Researcher: The target is a PDZ domain-containing protein from Acidobacteriota: MPSYADSSDGLKLDGVREGSPAEKAGLKAGDKVVKLAGRDVRNVYDYTQALSEMKAGQEYEVEVLRDGQRLTFKITPAVRK

The starting binder is an antibody Fv: VH: QVQLVQSGAEVKKPGSSVKVSCKASGGSISDLRISWVRQAPGQGLEWMGWIIAILGDDNYAQKFQGRVIITADESSNTAYMELNSLKSEDTAVYYCAKDMLTLDDLPRGLSFIGLSIWGQGTMVTVSS VL: DIVLTQTPLSLPVSLGDQASISCRSSQSVVDSDGINYLHWYLQKPGQSPKLLIYKASNRYSGVPDRFSGSGSGTDFTLKISRVEAEDLGVYFCSQSLGDSSITFGAGTKLELK

This is the structural model for those sequences.
Amino acid sequence: MPSYADSSDGLKLDGVREGSPAEKAGLKAGDKVVKLAGRDVRNVYDYTQALSEMKAGQEYEVEVLRDGQRLTFKITPAVRK
Amino acid sequence: QVQLVQSGAEVKKPGSSVKVSCKASGGSISDLRISWVRQAPGQGLEWMGWIIAILGDDNYAQKFQGRVIITADESSNTAYMELNSLKSEDTAVYYCAKDMLTLDDLPRGLSFIGLSIWGQGTMVTVSS
Amino acid sequence: DIVLTQTPLSLPVSLGDQASISCRSSQSVVDSDGINYLHWYLQKPGQSPKLLIYKASNRYSGVPDRFSGSGSGTDFTLKISRVEAEDLGVYFCSQSLGDSSITFGAGTKLELK
């Protein structure tokens, strides 16, 4: 079977904005997002699908791979303009 | 880490087309936002457009709308830029580059903001 | 399109000098999220451009701390506290507001006196 749907094994972040909810939650550059709001994240498409079901002010879990370890953080999206 | 390697230099006649390739390693091309930027000899940088293939999303600079086609082929892990109806002023080095993905605000905090990884460039010369 | 005007276009220096390069945009590059979408690149002779500073003031990975970016809205500055030989080349500012059009300044050539 082709593996094109699993061509990435997570969404690797090149950065996290200073002062953002993600930084405050403990996310860092180099983290690979593998799960968000209960959905597996293999790539940017899976990430956007998870976004469509999230609500501002509600807490969600995000799981990342960092230096070979799976870490879990809690993130509460904010509504701004 | 992602690396981008471009096809070799091309010499073209006016009125023809060129298709420059940009092969990724260290990541899937379809998951990346790939921009194309050109630089005429002795001149500055000019953005042509970008693609995010897995999202089915693209955007072109108005100057190139209708003349440029940016595509990606997941099976070869390669992005392409095709420029049609070439003129002498299209003589330039053409770069592909990966946008830097940052997480700003969840859930809508993904940003593609800076061209962090660049290919080596492809010289395209248009002369009769 | 948003026009970026860099000054100076040529900046002769001695090694060890402080250098300052200005980028002025024809309209604000601040998006509704409050972020300045203004970036800086260095192109050394014979090389592809390399990202130095993103979002006005953030140093890209591996960029020495002698480089700093500042500014907001329409007026931006790149400073090099002590110029080294490896810093010579052409500096470009760029804006990416709204993903609808990316533009570059004309460049500032940092060169030895």

What does the site look like?

Modeller: Numbering runs sequentially along each chain, with H: marking the heavy chain, L: the light chain and no prefix the target. CDR-H3 hydrogen-bonds to the backbone of D14, G15 and R17, and forms salt bridges with D14 and R17. Its nonpolar side chains meet L11, L13, A22, Y47 and L51, while CDR-H2 covers N43 to Y45. All structures and binding effects here are computed estimates that await experimental confirmation.

Researcher: L:S32 in CDR-L1 makes no lasting target contact. Is L:S32W bad news for binding?

Modeller: Yes, the prediction is bad news, so the start remains the incumbent, our best design so far. No reliable pose emerges, leaving the cause unclear.

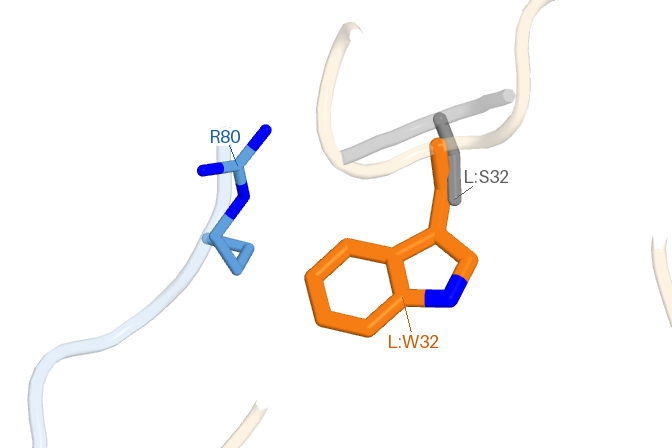
L:S32W is shown with target R80, with the old side chain gray, the new one orange and target residues blue. These views use one predicted model apiece and draw its polar contacts as dashes; only those that persist from model to model count as bonds in the text.

Researcher: H:S28 in CDR-H1 only grazes S7. Is the H:S28I design worse at binding than the incumbent?

Modeller: No, they're predicted to be comparable, and the incumbent stays. Isoleucine finds no steady partner, which suggests a peripheral position.

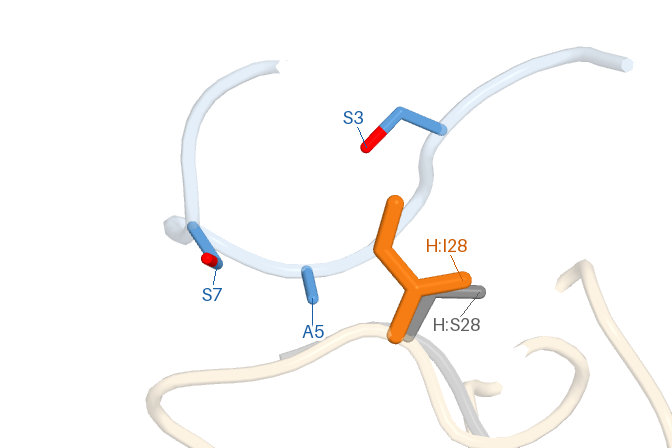
H:S28I is shown with target S3, A5 and S7.

Researcher: In CDR-H3, H:T102 lies against G15, and H:L110 against L11 and Y47. Do H:T102K and H:L110D together leave affinity intact?

Modeller: No, predicted affinity drops, and the pose is uncertain. Aspartate would be costly to bury on that nonpolar patch, and lysine might be repelled by R17, but either could be responsible.

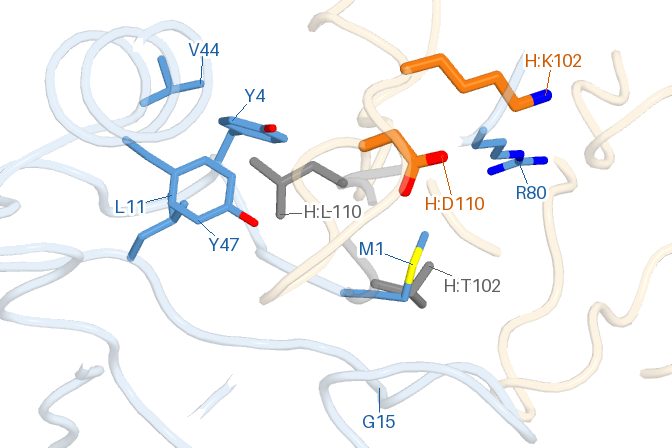
H:L110D and H:T102K are shown with target residues including L11, G15, V44 and Y47.

Researcher: H:S30 in CDR-H1 has no stable contact. H:L103 in CDR-H3 touches L13 and A22 and pairs its backbone with G15 and R17. Is binding enhanced by H:S30E with H:L103I?

Modeller: No, computed binding is essentially unaltered, so neither is kept. Isoleucine preserves size and hydrophobicity, which may help, though there is no trustworthy pose to check.

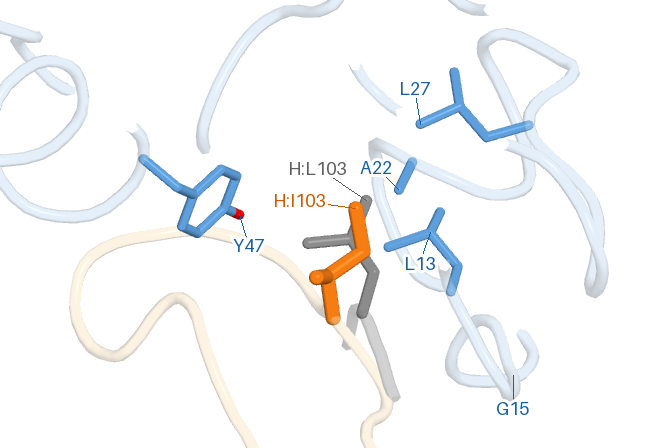
H:L103I is shown with target L13, G15, A22, L27 and Y47.

Researcher: H:I54 in CDR-H2 rests on N43 and Y45, and H:P107 in CDR-H3 on L51. Do H:I54Y and H:P107L make a weaker binder?

Modeller: Yes, weaker in the prediction, with the placement unresolved. Tyrosine may be too bulky, or losing proline may make the loop too flexible.

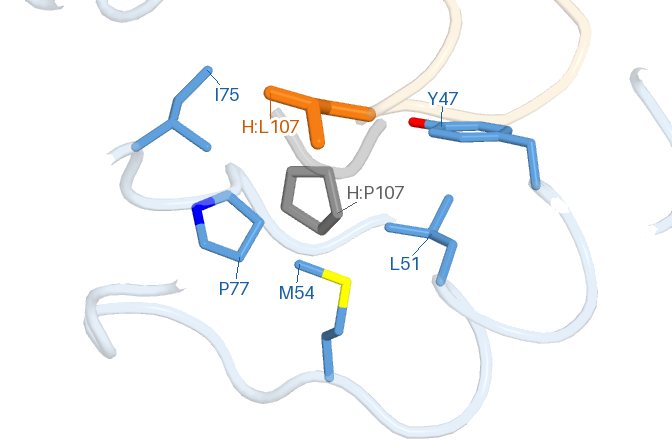
H:P107L is shown with target residues including Y47, L51 and P77.

Researcher: In CDR-H3, H:M100 contacts D14 and H:L106 contacts I75. With H:M100V and H:L106I, is binding tightened or loosened?

Modeller: Loosened, by the look of the prediction. Both new side chains branch next to the backbone, which could restrict the loop, but without a dependable pose that is conjecture.

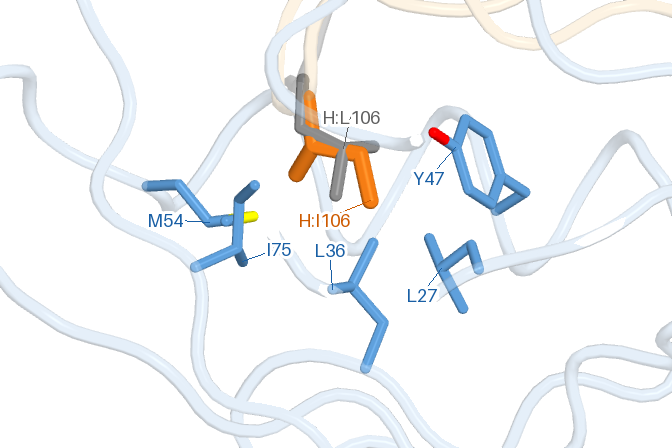
H:L106I is shown with target residues including L27, Y47 and I75.

Researcher: H:L55 in CDR-H2 covers V44 and Y45. H:L101 in CDR-H3 sits against L11, its backbone bonded to D14 and G15. Is H:L55A with H:L101Y bad news?

Modeller: Yes, for predicted binding it is. The geometry is unsettled, but alanine offers less nonpolar surface, and tyrosine might crowd the backbone pairing.

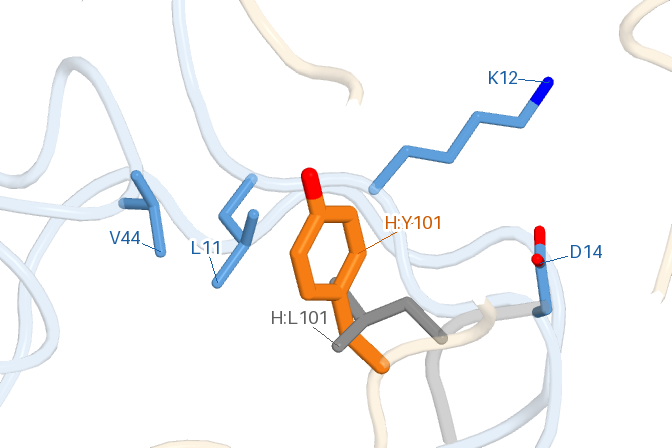
H:L101Y is shown with target L11, K12, D14 and V44.

Researcher: Suppose H:L101Y comes with H:P107I, replacing the leucine on L11 and the proline on L51. Is that worse than the incumbent?

Modeller: Yes, it's expected to be worse, and its pose is unreliable. Both designs with H:Y101 fall behind, as do both lacking H:P107, but none isolates either change.

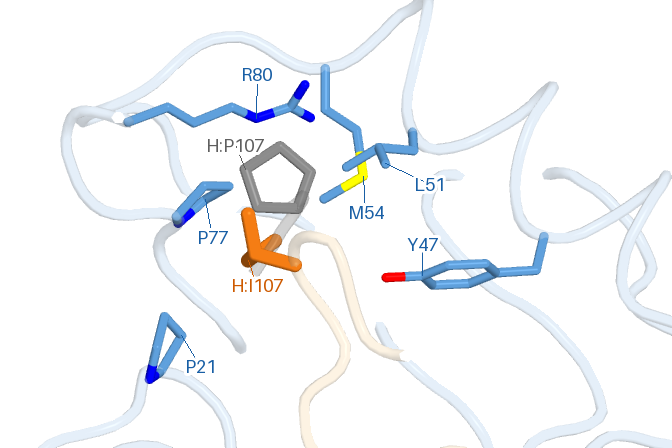
H:P107I is shown with target residues including Y47, L51 and P77.

Researcher: H:L55F enlarges the residue on V44 and Y45, while H:L101A shrinks the one on L11. Is affinity intact?

Modeller: No, computed affinity falls, with no clear binding mode. Leucine may be the size that fits at both positions, though these paired mutations cannot establish that.

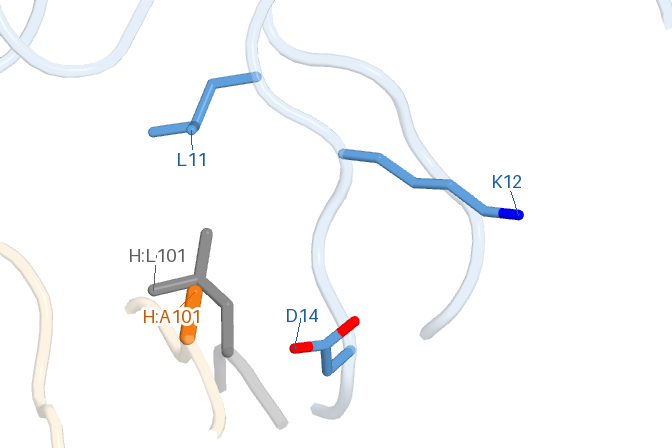
H:L101A is shown with target L11, K12 and D14.

Researcher: H:T102 touches G15, and H:R108, also in CDR-H3, just brushes L51. Is binding enhanced by H:T102F with H:R108L?

Modeller: Yes, predicted binding is greatly enhanced, and this becomes the incumbent. H:F102 spreads across D14, G15 and V16, H:L108 has no persistent contact, and H:D31 gains contact with N43. Glycine leaves the target backbone exposed, plausibly suiting a flat ring. Removing arginine may also ease repulsion from target R17 and R80, so the credit belongs to the pair.

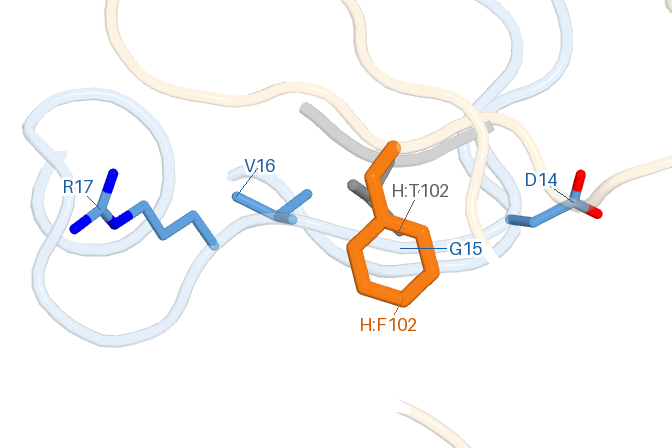
H:T102F is shown with target D14, G15, V16 and R17.

Researcher: H:S116 in CDR-H3 has no regular partner on the target. Does H:S116N weaken binding?

Modeller: No, modelled binding is about unchanged, and serine stays. Asparagine only skims D14, probably too lightly to matter.

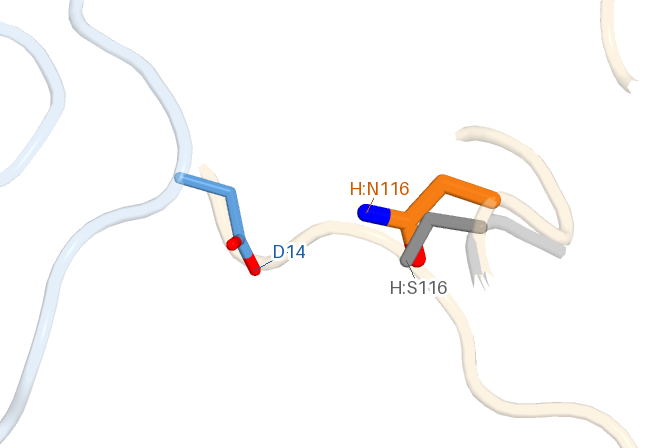
H:S116N is shown with target D14.

Researcher: H:L55 contacts V44 and Y45, and H:L103 contacts L13 and A22. With H:L55I and H:L103V, is binding tightened or loosened?

Modeller: Loosened, the predictions suggest. H:I55 keeps Y45 but loses V44. H:V103 keeps L13 and its backbone bonds but loses A22. Both probably lack leucine's reach, and either loss could matter.

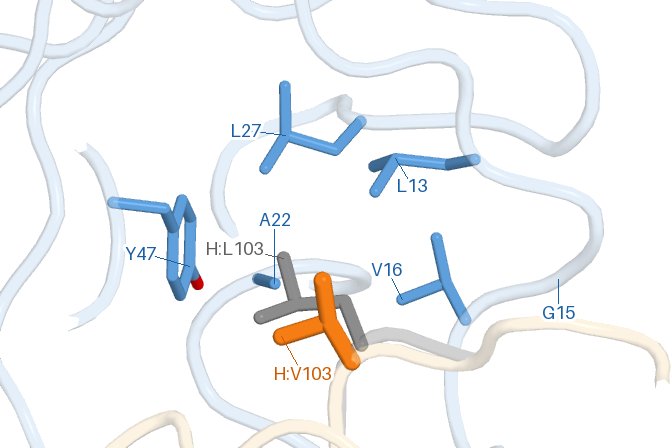
H:L103V is shown with target residues including L13, G15 and A22.

Researcher: H:F102 spans D14 to V16, beside H:L103 on L13 and A22. Is H:F102I with H:L103I bad news?

Modeller: Yes, binding is predicted to suffer. H:I103 retains leucine's contacts and H:L108 gains A22, but H:I102 misses V16. H:L101 loses its backbone bond to G15, and H:D104 and H:D105 lose their salt bridges to R17. Since H:L103I seemed tolerated in an earlier pair, losing the ring is the likelier cause, though adjacent isoleucines might also distort the loop.

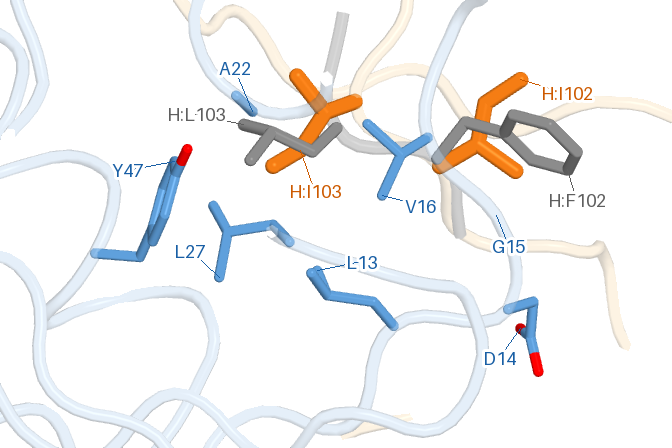
H:L103I and H:F102I are shown with target residues including L13, D14, G15, V16 and A22.

Researcher: H:D31 in CDR-H1 leans on N43, and L:D33 in CDR-L1 has a backbone hydrogen bond with R17. Is H:D31T with L:D33W worse than the incumbent?

Modeller: Yes, it's computed to be worse. H:T31 still meets N43, but L:W33 loses the hydrogen bond and only glances off R17, R80 and K81. That basic patch probably prefers an acid, although the threonine could contribute too.

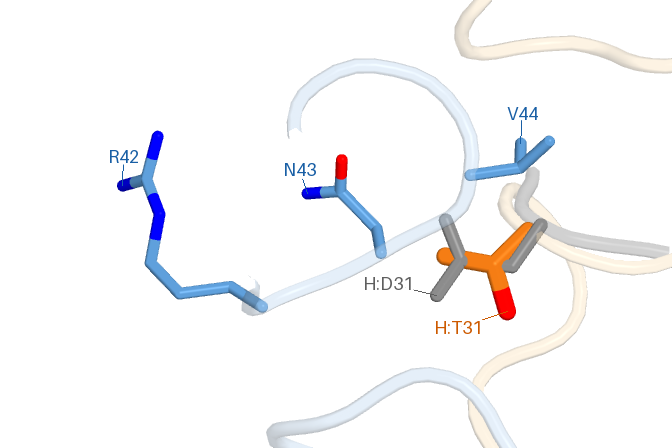
H:D31T is shown with target R42, N43 and V44.

Researcher: H:L110 lies against L11 and Y47. Does H:L110V leave affinity intact?

Modeller: No, predicted affinity actually increases, making this the incumbent. Valine keeps Y47 and trades L11 for V44. Elsewhere, L:D33 settles against R17 and H:D31 leaves N43. A compact nonpolar side chain may seat the loop better against this helix.

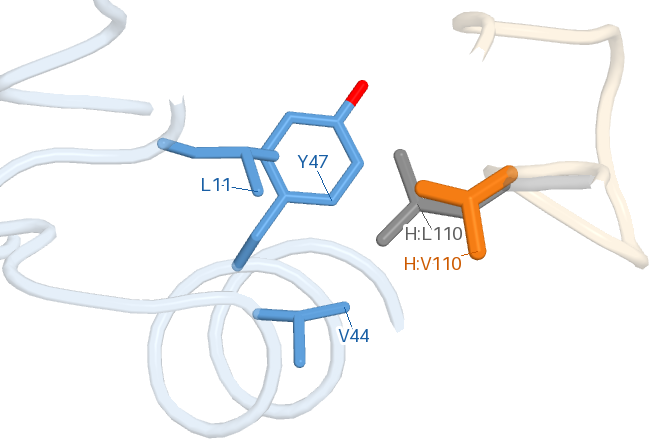
H:L110V is shown with target L11, V44 and Y47.

Researcher: H:V110 touches V44 and Y47, while H:F112 in CDR-H3 makes no sustained contact. Is binding enhanced by H:V110L with H:F112W?

Modeller: No, it's essentially unaltered in the prediction, so the incumbent stands. H:L110 returns to L11 and Y47, H:W112 lightly touches V44, H:D31 regains N43, and H:D105 rests against R17. Leucine alone fares worse than valine, so tryptophan may compensate, though its faint contact hardly explains how.

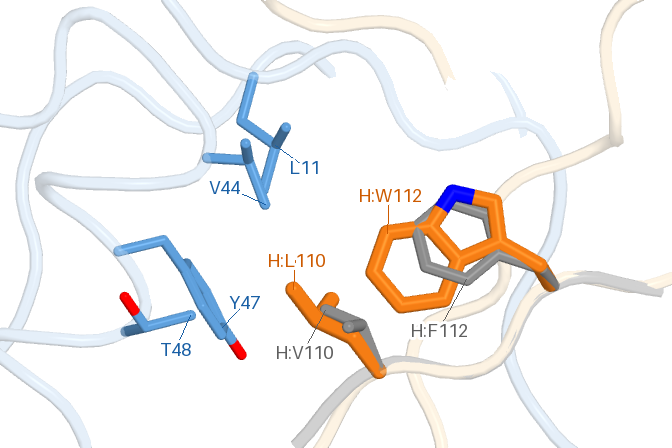
H:V110L and H:F112W are shown with target L11, V44, Y47 and T48.

Researcher: Which design is best overall?

Modeller: The one carrying H:T102F, H:R108L and H:L110V. It has a confidently modelled interface and is predicted to bind far better than the start: VH: QVQLVQSGAEVKKPGSSVKVSCKASGGSISDLRISWVRQAPGQGLEWMGWIIAILGDDNYAQKFQGRVIITADESSNTAYMELNSLKSEDTAVYYCAKDMLFLDDLPLGVSFIGLSIWGQGTMVTVSS VL: DIVLTQTPLSLPVSLGDQASISCRSSQSVVDSDGINYLHWYLQKPGQSPKLLIYKASNRYSGVPDRFSGSGSGTDFTLKISRVEAEDLGVYFCSQSLGDSSITFGAGTKLELK

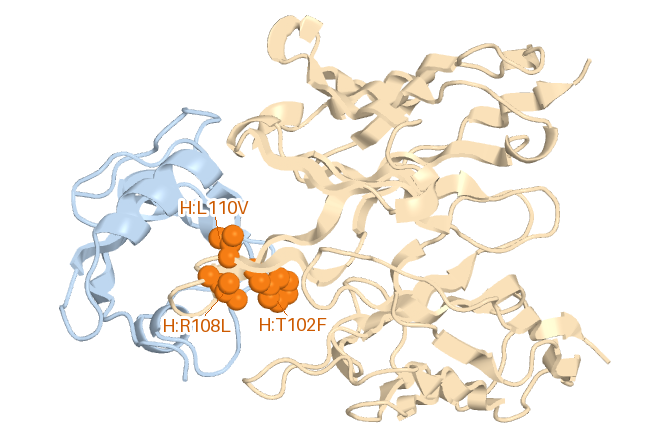
The final complex shows the target in pale blue, the binder in pale orange and side chains differing from the start as orange spheres.

Researcher: So what does this target want from a binder?

Modeller: The predictions favor a CDR-H3 that pairs its backbone with D14, G15 and R17 through H:L101 and H:L103, whose side chains meet L11, L13, A22 and Y47. They favor an aromatic ring at H:102 over D14 to V16, a gain seen together with leucine at H:108, and a small hydrophobic residue at H:110 against V44 and Y47. H:I54 and H:L55 supply nonpolar cover for N43 to Y45, and H:L106 touches P77 while bonding to the backbone of R80.

Complementary charges surround this core: H:K98 pairs with D14, while H:D104, H:D105, L:D31 and L:D33 engage R17, R80 or both.

The predictions disfavor tryptophan at L:32. Judging only from paired mutations, they also argue against charge at H:102 or H:110, tryptophan at L:33, resizing H:L55 or H:L101, shortening H:L103 and replacing H:P107.